# Reading the interface between a minibinder and an archaeal OB-fold protein

The target is an Ssb-like OB-fold protein, of the single-stranded DNA binding type, from a Candidatus Bathyarchaeota archaeon. Its site spans several strands and their loops, mixing aromatic side chains with many lysines and arginines. The binder is helical and 74 residues long.

Target sequence: MPTPQPLEQERYQKKQQIDNLRFGMKGIDVKAKIVEVPPIKPGITRWGTECYVSNAMIADETGSIRLSLWNKQIDKVRVGDEVELTNCSVSRFAGQPQLRLRRKSTMSVINHLQREAS

Starting binder: GSNMSIADQYIFENIIDYAEEGKLEEAAKLLVQLDTKEFEAEVKDQGLGDIAKSIQKVIKESKKRKAEEAKAAQ

A model of the two together, with the target as the first chain:
């Protein structure tokens, strides 16, 4: 019994292409390129806590999807970066799918150097 | 999406995150920062009604427990 099998199969089943994302999906992983990071929109809670959002767009070979980035998440990425997202969920925005980073999600930049090719 | 302010959208996202982790008391604590009608509208828009029901059950239990504690403190 030399081969550990369950963890690899579970991660493979969770990995999705953007055109397969449907409302209500959870615990999914996505690899994509950042294609748009609009200027931040600020907010202030009733307790004076500052927050910032950028409603980014990400894309793979199959499609694109909205991804909301909050606070320091915005600073981690720039247009052209490839990212790997884990443990995401899919909700609605204006009747269309959007990808949500959950509190336990991760976002890792795979190729930091694409923008520096000049 | 709804016309919630940026700050309310942030609170909403945190509520949903806690609820999805099964931390329903944490979600309920944050929910006091939102207008109940706005929260319910956004939950409906995003298809998250089951999560809202779970949070409401915890809120009802908390209210019952606080009422019992107030009687015991008389």
């Amino acid at each position: 019994m030399p081969t550990p099998q369950p963890l690899e199969q579970e991660r493979y089943q969770k990995k999705q292409q953007i055109d397969n994302l449907r409302f209500g999906m959870k615990g999914i992983d996505v690899k994509a390129k950042i294609v748009e990071v609009p200027p931040i929109k600020p907010g202030i809670t009733r307790w004076g806590t500052e927050c910032y959002v950028s409603n980014a767009m990400i894309a793979d070979e199959t499609g694109s999807i909205r991804l909301s980035l909050w606070n320091k998440q915005i600073d981690k990425v720039r247009v052209g970066d490839e990212v790997e997202l884990t443990n995401c969920s899919v909700s609605r925005f204006a009747g269309q799918p959007q990808l949500r980073l959950r509190r336990k999600s991760t976002m890792s930049v795979i190729n930091h150097l694409q923008r520096e090719a000049s | 999406g709804s016309n919630m302010s940026i700050a309310d959208q942030y609170i909403f996202e945190n509520i949903i995150d806690y609820a999805e982790e099964g931390k329903l008391e944490e979600a309920a604590k944050l929910l006091v920062q939102l207008d109940t009608k706005e929260f319910e509208a956004e939950v409906k828009d995003q298809g998250l009604g089951d999560i809202a029901k779970s949070i409401q059950k915890v809120i009802k239990e908390s209210k019952k427990r606080k009422a019992e504690e107030a009687k015991a403190a008389q």

Nothing here is measured in a laboratory: every structure and every outcome is a computed prediction. Each mutant is built on the best design so far and compared with it, and mutations are always in the binder.

## Mutant 1

Problem: What does Y10->I + D17->V + E21->A, all in helix 1, do to the starting design?

Solution: It is predicted to be strongly deleterious. Originally, Y10 rests on target C51 and W70 and hydrogen-bonds to N71, while D17 and E21 form salt bridges with target R100 and R103. The mutant has no reliable pose. Losing two acids opposite a basic surface is a plausible cause, though no mutation is isolated.

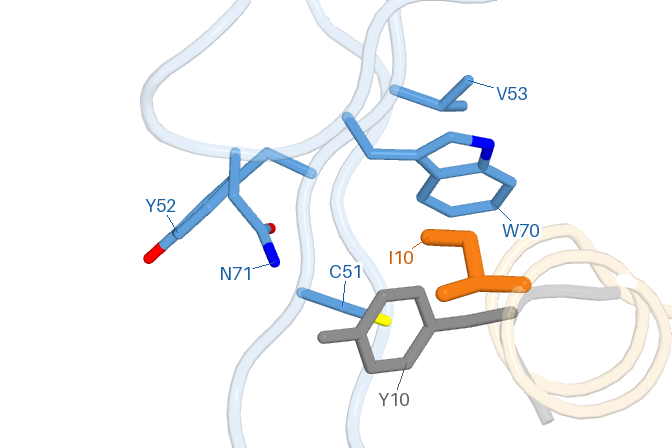
Y10->I overlaid on the earlier pose near target C51, W70 and N71, with the old side chain gray, the new one orange and target residues blue. Throughout, dashed lines are the polar contacts of just the one model drawn; a bond that most other predictions lack is treated as absent in the text.

## Mutant 2

Problem: How does E20->F + E21->P, at the end of helix 1, fare?

Solution: Computed binding goes down sharply, and the binder cannot be placed with confidence. E20 normally pairs with target K26 and R102, and E21 with R103. Neither replacement can form a salt bridge, and proline may also distort the helix.

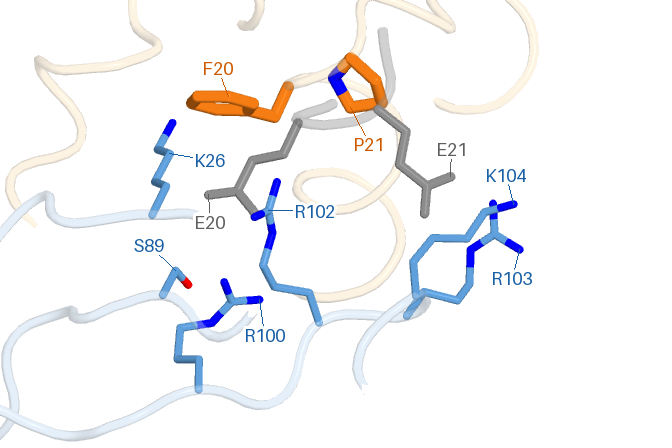
E20->F + E21->P overlaid on the earlier pose near target K26, R102 and R103.

## Mutant 3

Problem: What follows from I6->N + Y10->S, early in helix 1?

Solution: The pair is expected to reduce affinity greatly. I6 lies against target K41, P42, G43, V53 and W70, and Y10 covers neighboring C51 and W70. Small polar side chains probably cover this largely nonpolar patch poorly, and no dependable pose emerges.

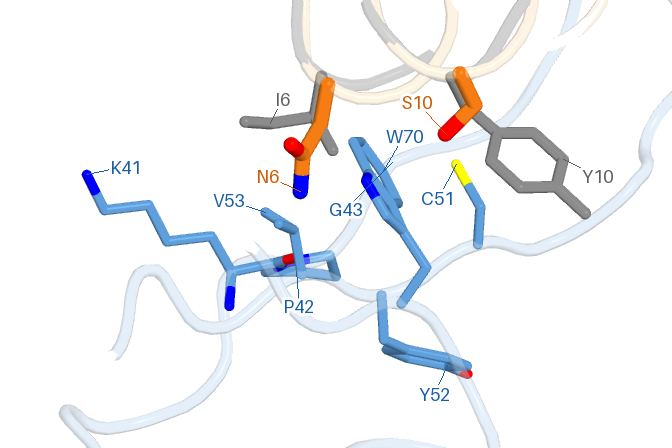
I6->N + Y10->S overlaid on the earlier pose near target P42, C51, V53 and W70.

## Mutant 4

Problem: What is the effect of Y18->P + Q33->G + I51->L, in helices 1, 2 and 4?

Solution: The modelled interaction gets much weaker, leaving the pose uncertain. Before mutation, Y18 leans on target R103, Q33 meets W47, and I51 only grazes K26. Proline is the likeliest suspect, since it removes a backbone hydrogen bond from the helix carrying most of the interface.

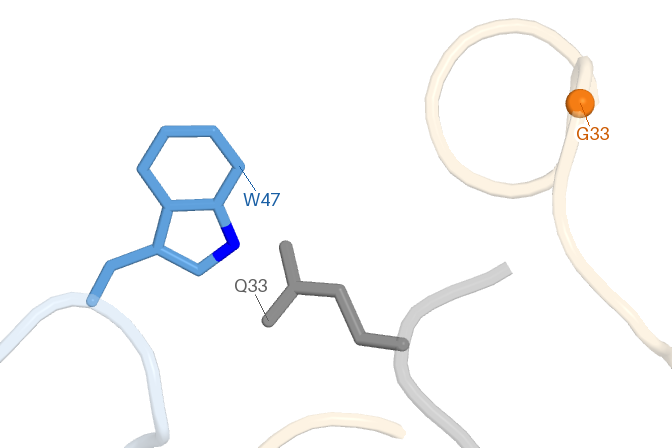
Q33->G overlaid on the earlier pose beside target W47.

## Mutant 5

Problem: How does helix 1 respond to I11->H + E20->L?

Solution: This is predicted to impair binding severely, with no trustworthy pose. I11 ordinarily sits against target T45, where histidine is more polar and differently shaped. Leucine cannot keep E20's salt bridges to target K26 and R102. Either change could be responsible.

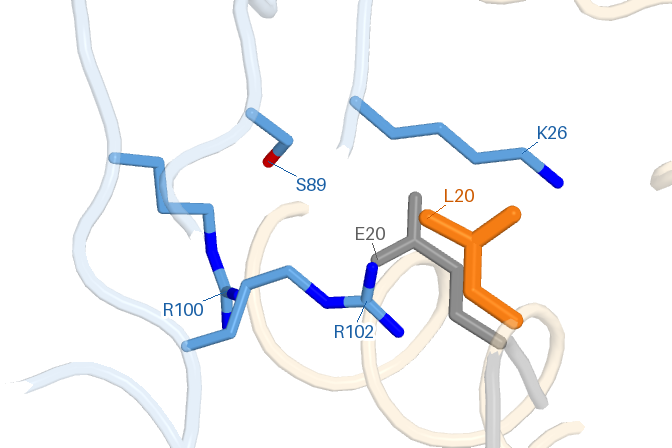
E20->L near target K26, R100 and R102.

## Mutant 6

Problem: What happens with Q9->F + D45->E, in helices 1 and 3?

Solution: Computed binding goes down. Position 9 trades target W70 for F93, and I6 loses target P42. Meanwhile E45 keeps a backbone hydrogen bond to target R92 and adds packing and a salt bridge there, and A7 gains target G43. The contacts do not clearly explain the decline.

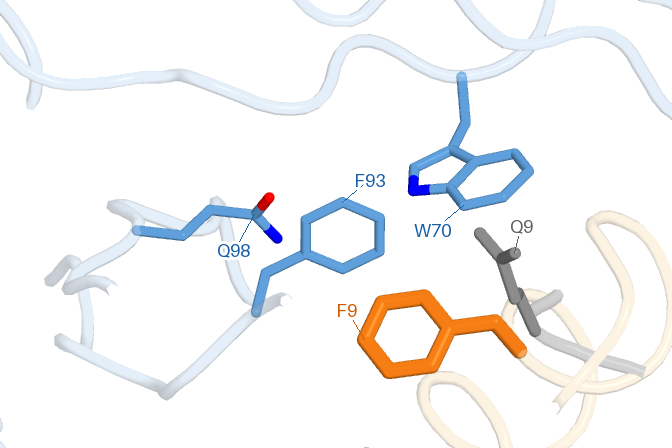
Q9->F near target W70, F93 and Q98.

## Mutant 7

Problem: What comes of N14->E + E20->D + K23->D, in helix 1 and the following loop?

Solution: The set is predicted to be neutral and is not kept. The shorter D20 retains target K26 but loses R102, while D23 turns a like-charge encounter with target R103 into a salt bridge. Position 14 has no lasting contact either way. Binder K44 and Q46 gain hydrogen bonds as Y10 loses its bond to target N71, so gains and losses may cancel.

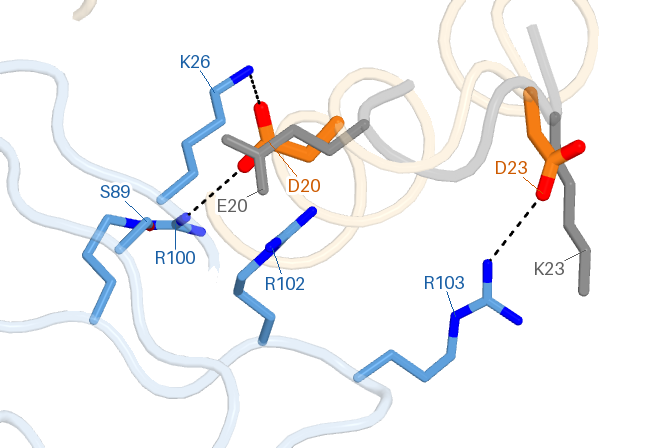
E20->D + K23->D near target K26, R102 and R103.

## Mutant 8

Problem: How does I6->Q + Y10->M + D45->E, across helices 1 and 3, compare?

Solution: It is expected to reduce affinity. The pose shifts: Q6 keeps target V53 and W70 but leaves K41, P42 and G43 for F93 and a hydrogen bond to N55. M10 still covers target C51 and W70, without the N71 bond. E45 gives up target R92, and Q9 leaves W70. A polar residue at position 6 may seat the helix less well, even with binder E38 gaining a salt bridge to target R46.

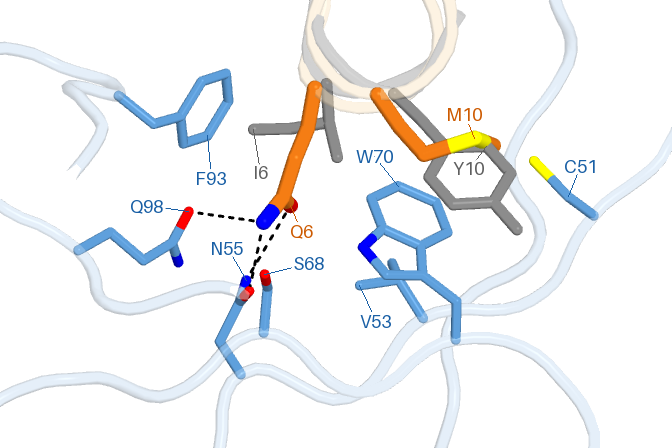
I6->Q + Y10->M near target V53, N55 and W70, with the old binder overlaid on the new pose.

## Mutant 9

Problem: What does Y10->L + G47->E, in helix 1 and the loop after helix 3, do?

Solution: The modelled interaction gets weaker. L10 keeps target C51 and W70 but cannot hydrogen-bond to N71. E47 gains a salt bridge to target R92, while E20 loses its bridge to K26. Branched leucine may fit less well, or the loop may need glycine's flexibility.

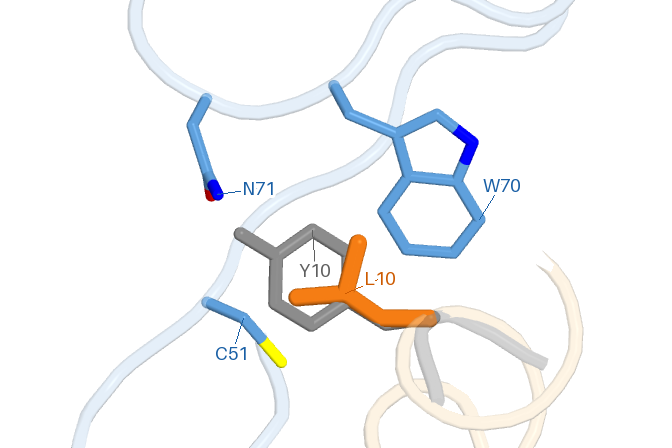
Y10->L near target C51, W70 and N71.

## Mutant 10

Problem: What results from Q9->K + E13->I + E21->Q, along helix 1?

Solution: The trio is predicted to be deleterious. The binder adopts a different pose, with K9 and I13 leaving target W70 for V35 and nearby residues, and K9 pairing with target E36. Q21 loses target R103 and K104. Removing two acids and adding a lysine probably makes the helix a poorer match for the original basic site.

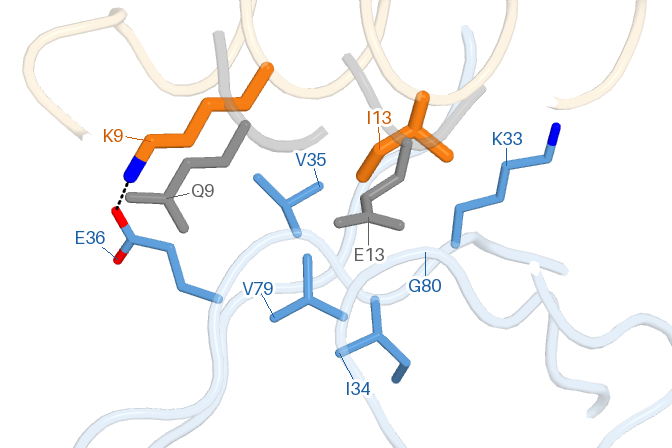
E13->I + Q9->K near target V35, E36 and G80, with the old binder overlaid on the new pose.

## Mutant 11

Problem: What is the effect of E21->Q + Q46->E, in helices 1 and 3?

Solution: Computed binding goes down steeply. Uncharged Q21 only brushes target R103 and K104, and position 46 exchanges packing on target S91 for a faint contact with R92. The bridges from D17 to target R100 and from E20 to K26 also vanish. The acids may support one another, although Q46->E could share the blame.

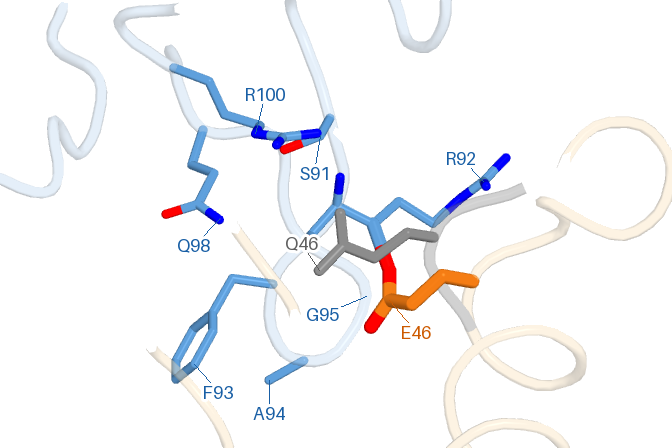
Q46->E near target S91, R92 and R100.

## Mutant 12

Problem: How does Y10->M + Q33->G, in helices 1 and 2, fare?

Solution: It is predicted to be neutral, so the starting design remains. Flexible, nonpolar M10 covers target C51 and W70 without bonding to N71, and G33 hardly reaches target W47. This suggests that neither the N71 bond nor close packing on W47 is essential.

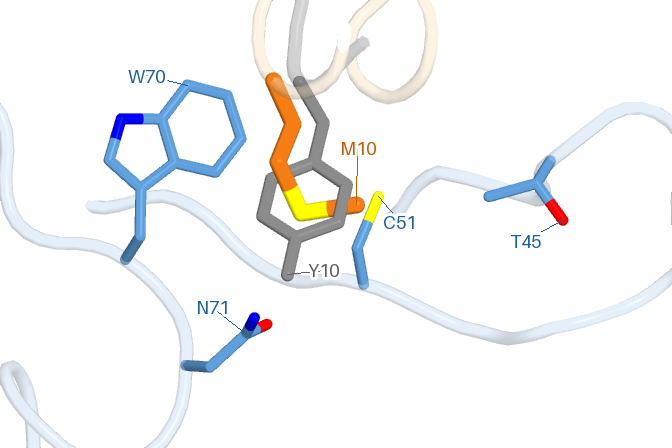
Y10->M near target C51, W70 and N71.

## Mutant 13

Problem: What follows from E13->F + K23->N + D35->K, in helix 1 and two loops?

Solution: The combination is predicted to be beneficial, and all three mutations carry forward. Position 13 moves from target W70 to S91 and R100, where an aromatic ring can lie against arginine. N23 removes the positive charge near target R103, to which Y18 now hydrogen-bonds. K35, previously an aspartate out of contact, just reaches target R46. The first two changes look more helpful, but neither is tested alone.

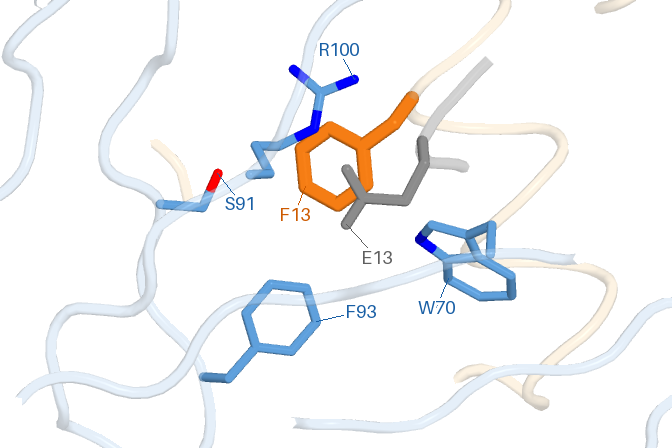
E13->F near target W70, S91 and R100.

## Mutant 14

Problem: What does F13->W + D45->Y, in helices 1 and 3, do to the best design so far?

Solution: It is expected to enhance affinity, and both mutations are kept. W13 presents a larger ring to the same target S91 and R100. D45 only skims target F23 and R92 in the parent, whereas Y45 lies against R92 and hydrogen-bonds to the G95 backbone. Both rings plausibly benefit from an arginine neighbor, in unknown proportion.

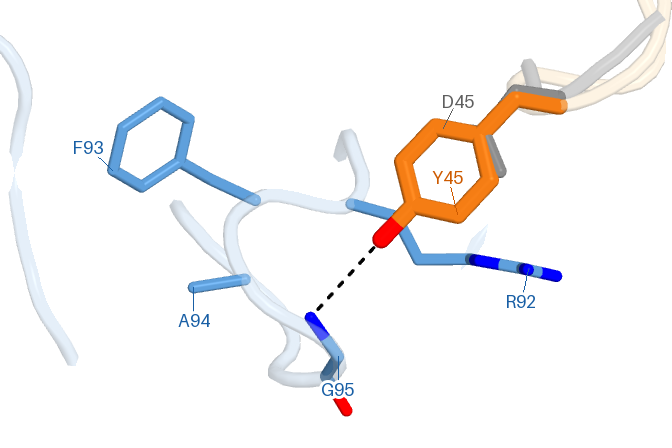
D45->Y near target R92, F93 and G95.

## Mutant 15

Problem: What happens with E26->K + L48->Y, in helices 2 and 4?

Solution: Computed binding stays about level, and the pair is dropped. Binder position 26 has no consistent contact before or after. Y48 newly reaches the target's K26, but this added packing brings no evident gain.

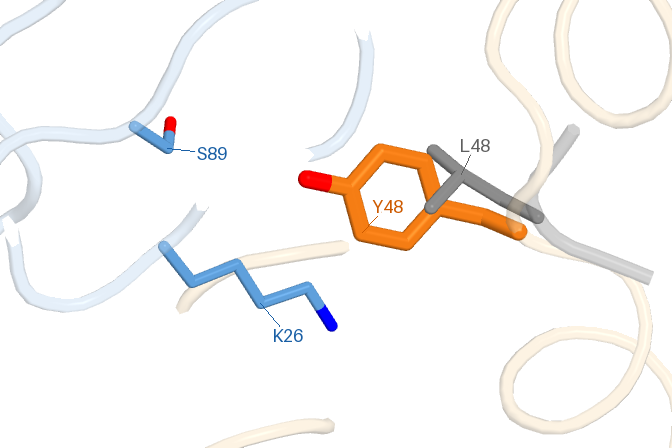
L48->Y near target K26 and S89.

## Mutant 16

Problem: How does W13->E + D17->W + K35->Y, in helix 1 and a loop, compare?

Solution: It is predicted to impair binding heavily. E13 returns to target W70 and pairs with R100, giving up the ring's packing. W17 bonds to the target L101 backbone but loses aspartate's hold on R100, R102 and R103. Y35 scarcely meets target R46, and E20 and E21 lose target K26 and K104. Moving the acid from 17 to 13 apparently cannot substitute for the original arrangement.

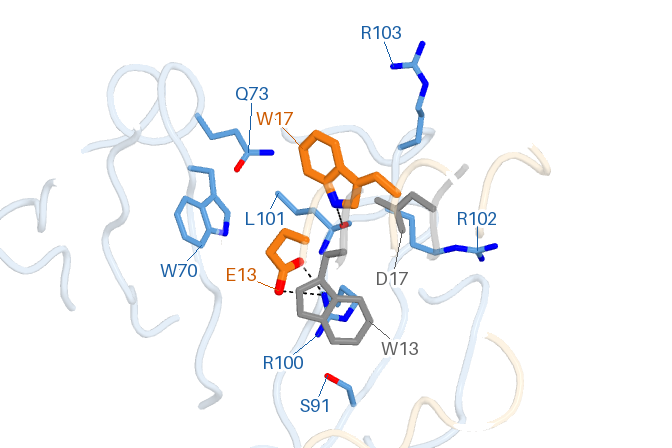
D17->W + W13->E near target W70, R100, L101 and R103.

## Mutant 17

Problem: What comes of I15->S + Q56->L + I59->L, in helices 1 and 4?

Solution: The modelled interaction is essentially unchanged, and the mutations are not adopted. None of these positions holds a persistent target contact with either side chain, which probably explains the indifference.

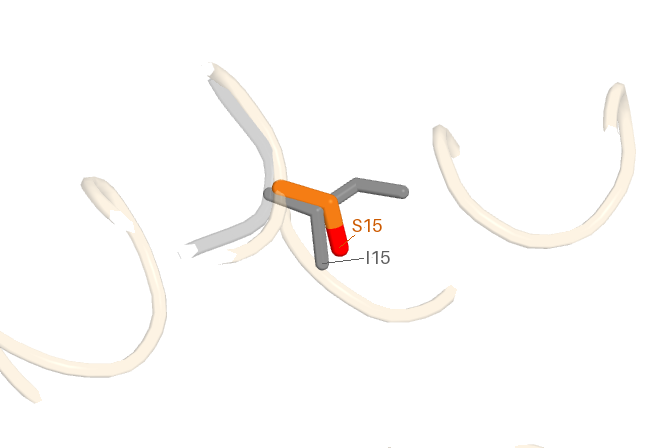
I15->S, with no target residue close enough to draw.

## What this target wants

The overall best is mutant 14, which differs from the start by E13->W + K23->N + D35->K + D45->Y. Its interface is confidently modelled, and its predicted binding is far stronger than the start's.

Final binder: GSNMSIADQYIFWNIIDYAEEGNLEEAAKLLVQLKTKEFEAEVKYQGLGDIAKSIQKVIKESKKRKAEEAKAAQ

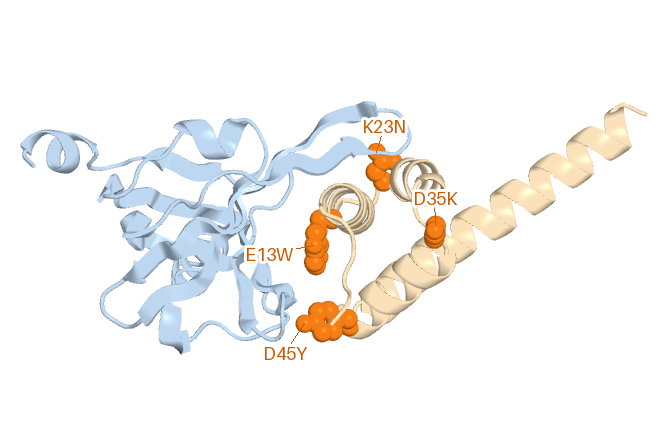
The final complex, with the target pale blue, the binder pale orange and side chains that differ from the start as orange spheres.

The predictions favor a helix 1 that is nonpolar at one end and acidic at the other. Isoleucine at binder position 6 and tyrosine or methionine at 10 cover the patch around target V53, C51 and W70. Binder D17, E20 and E21 meet target K26, R100, R102 and R103, with aspartate tolerated at 20 in one combination. Aromatics are favored at binder 13, against target S91 and R100, and at 45, against target R92, as is a non-basic residue at 23.

The predictions argue against polar residues at position 6, proline in helix 1, and removing the acid at 17, 20 or 21. Extra salt bridges to target R92 do not accompany better computed binding. Because mutations always come in groups, each single-position preference remains an inference.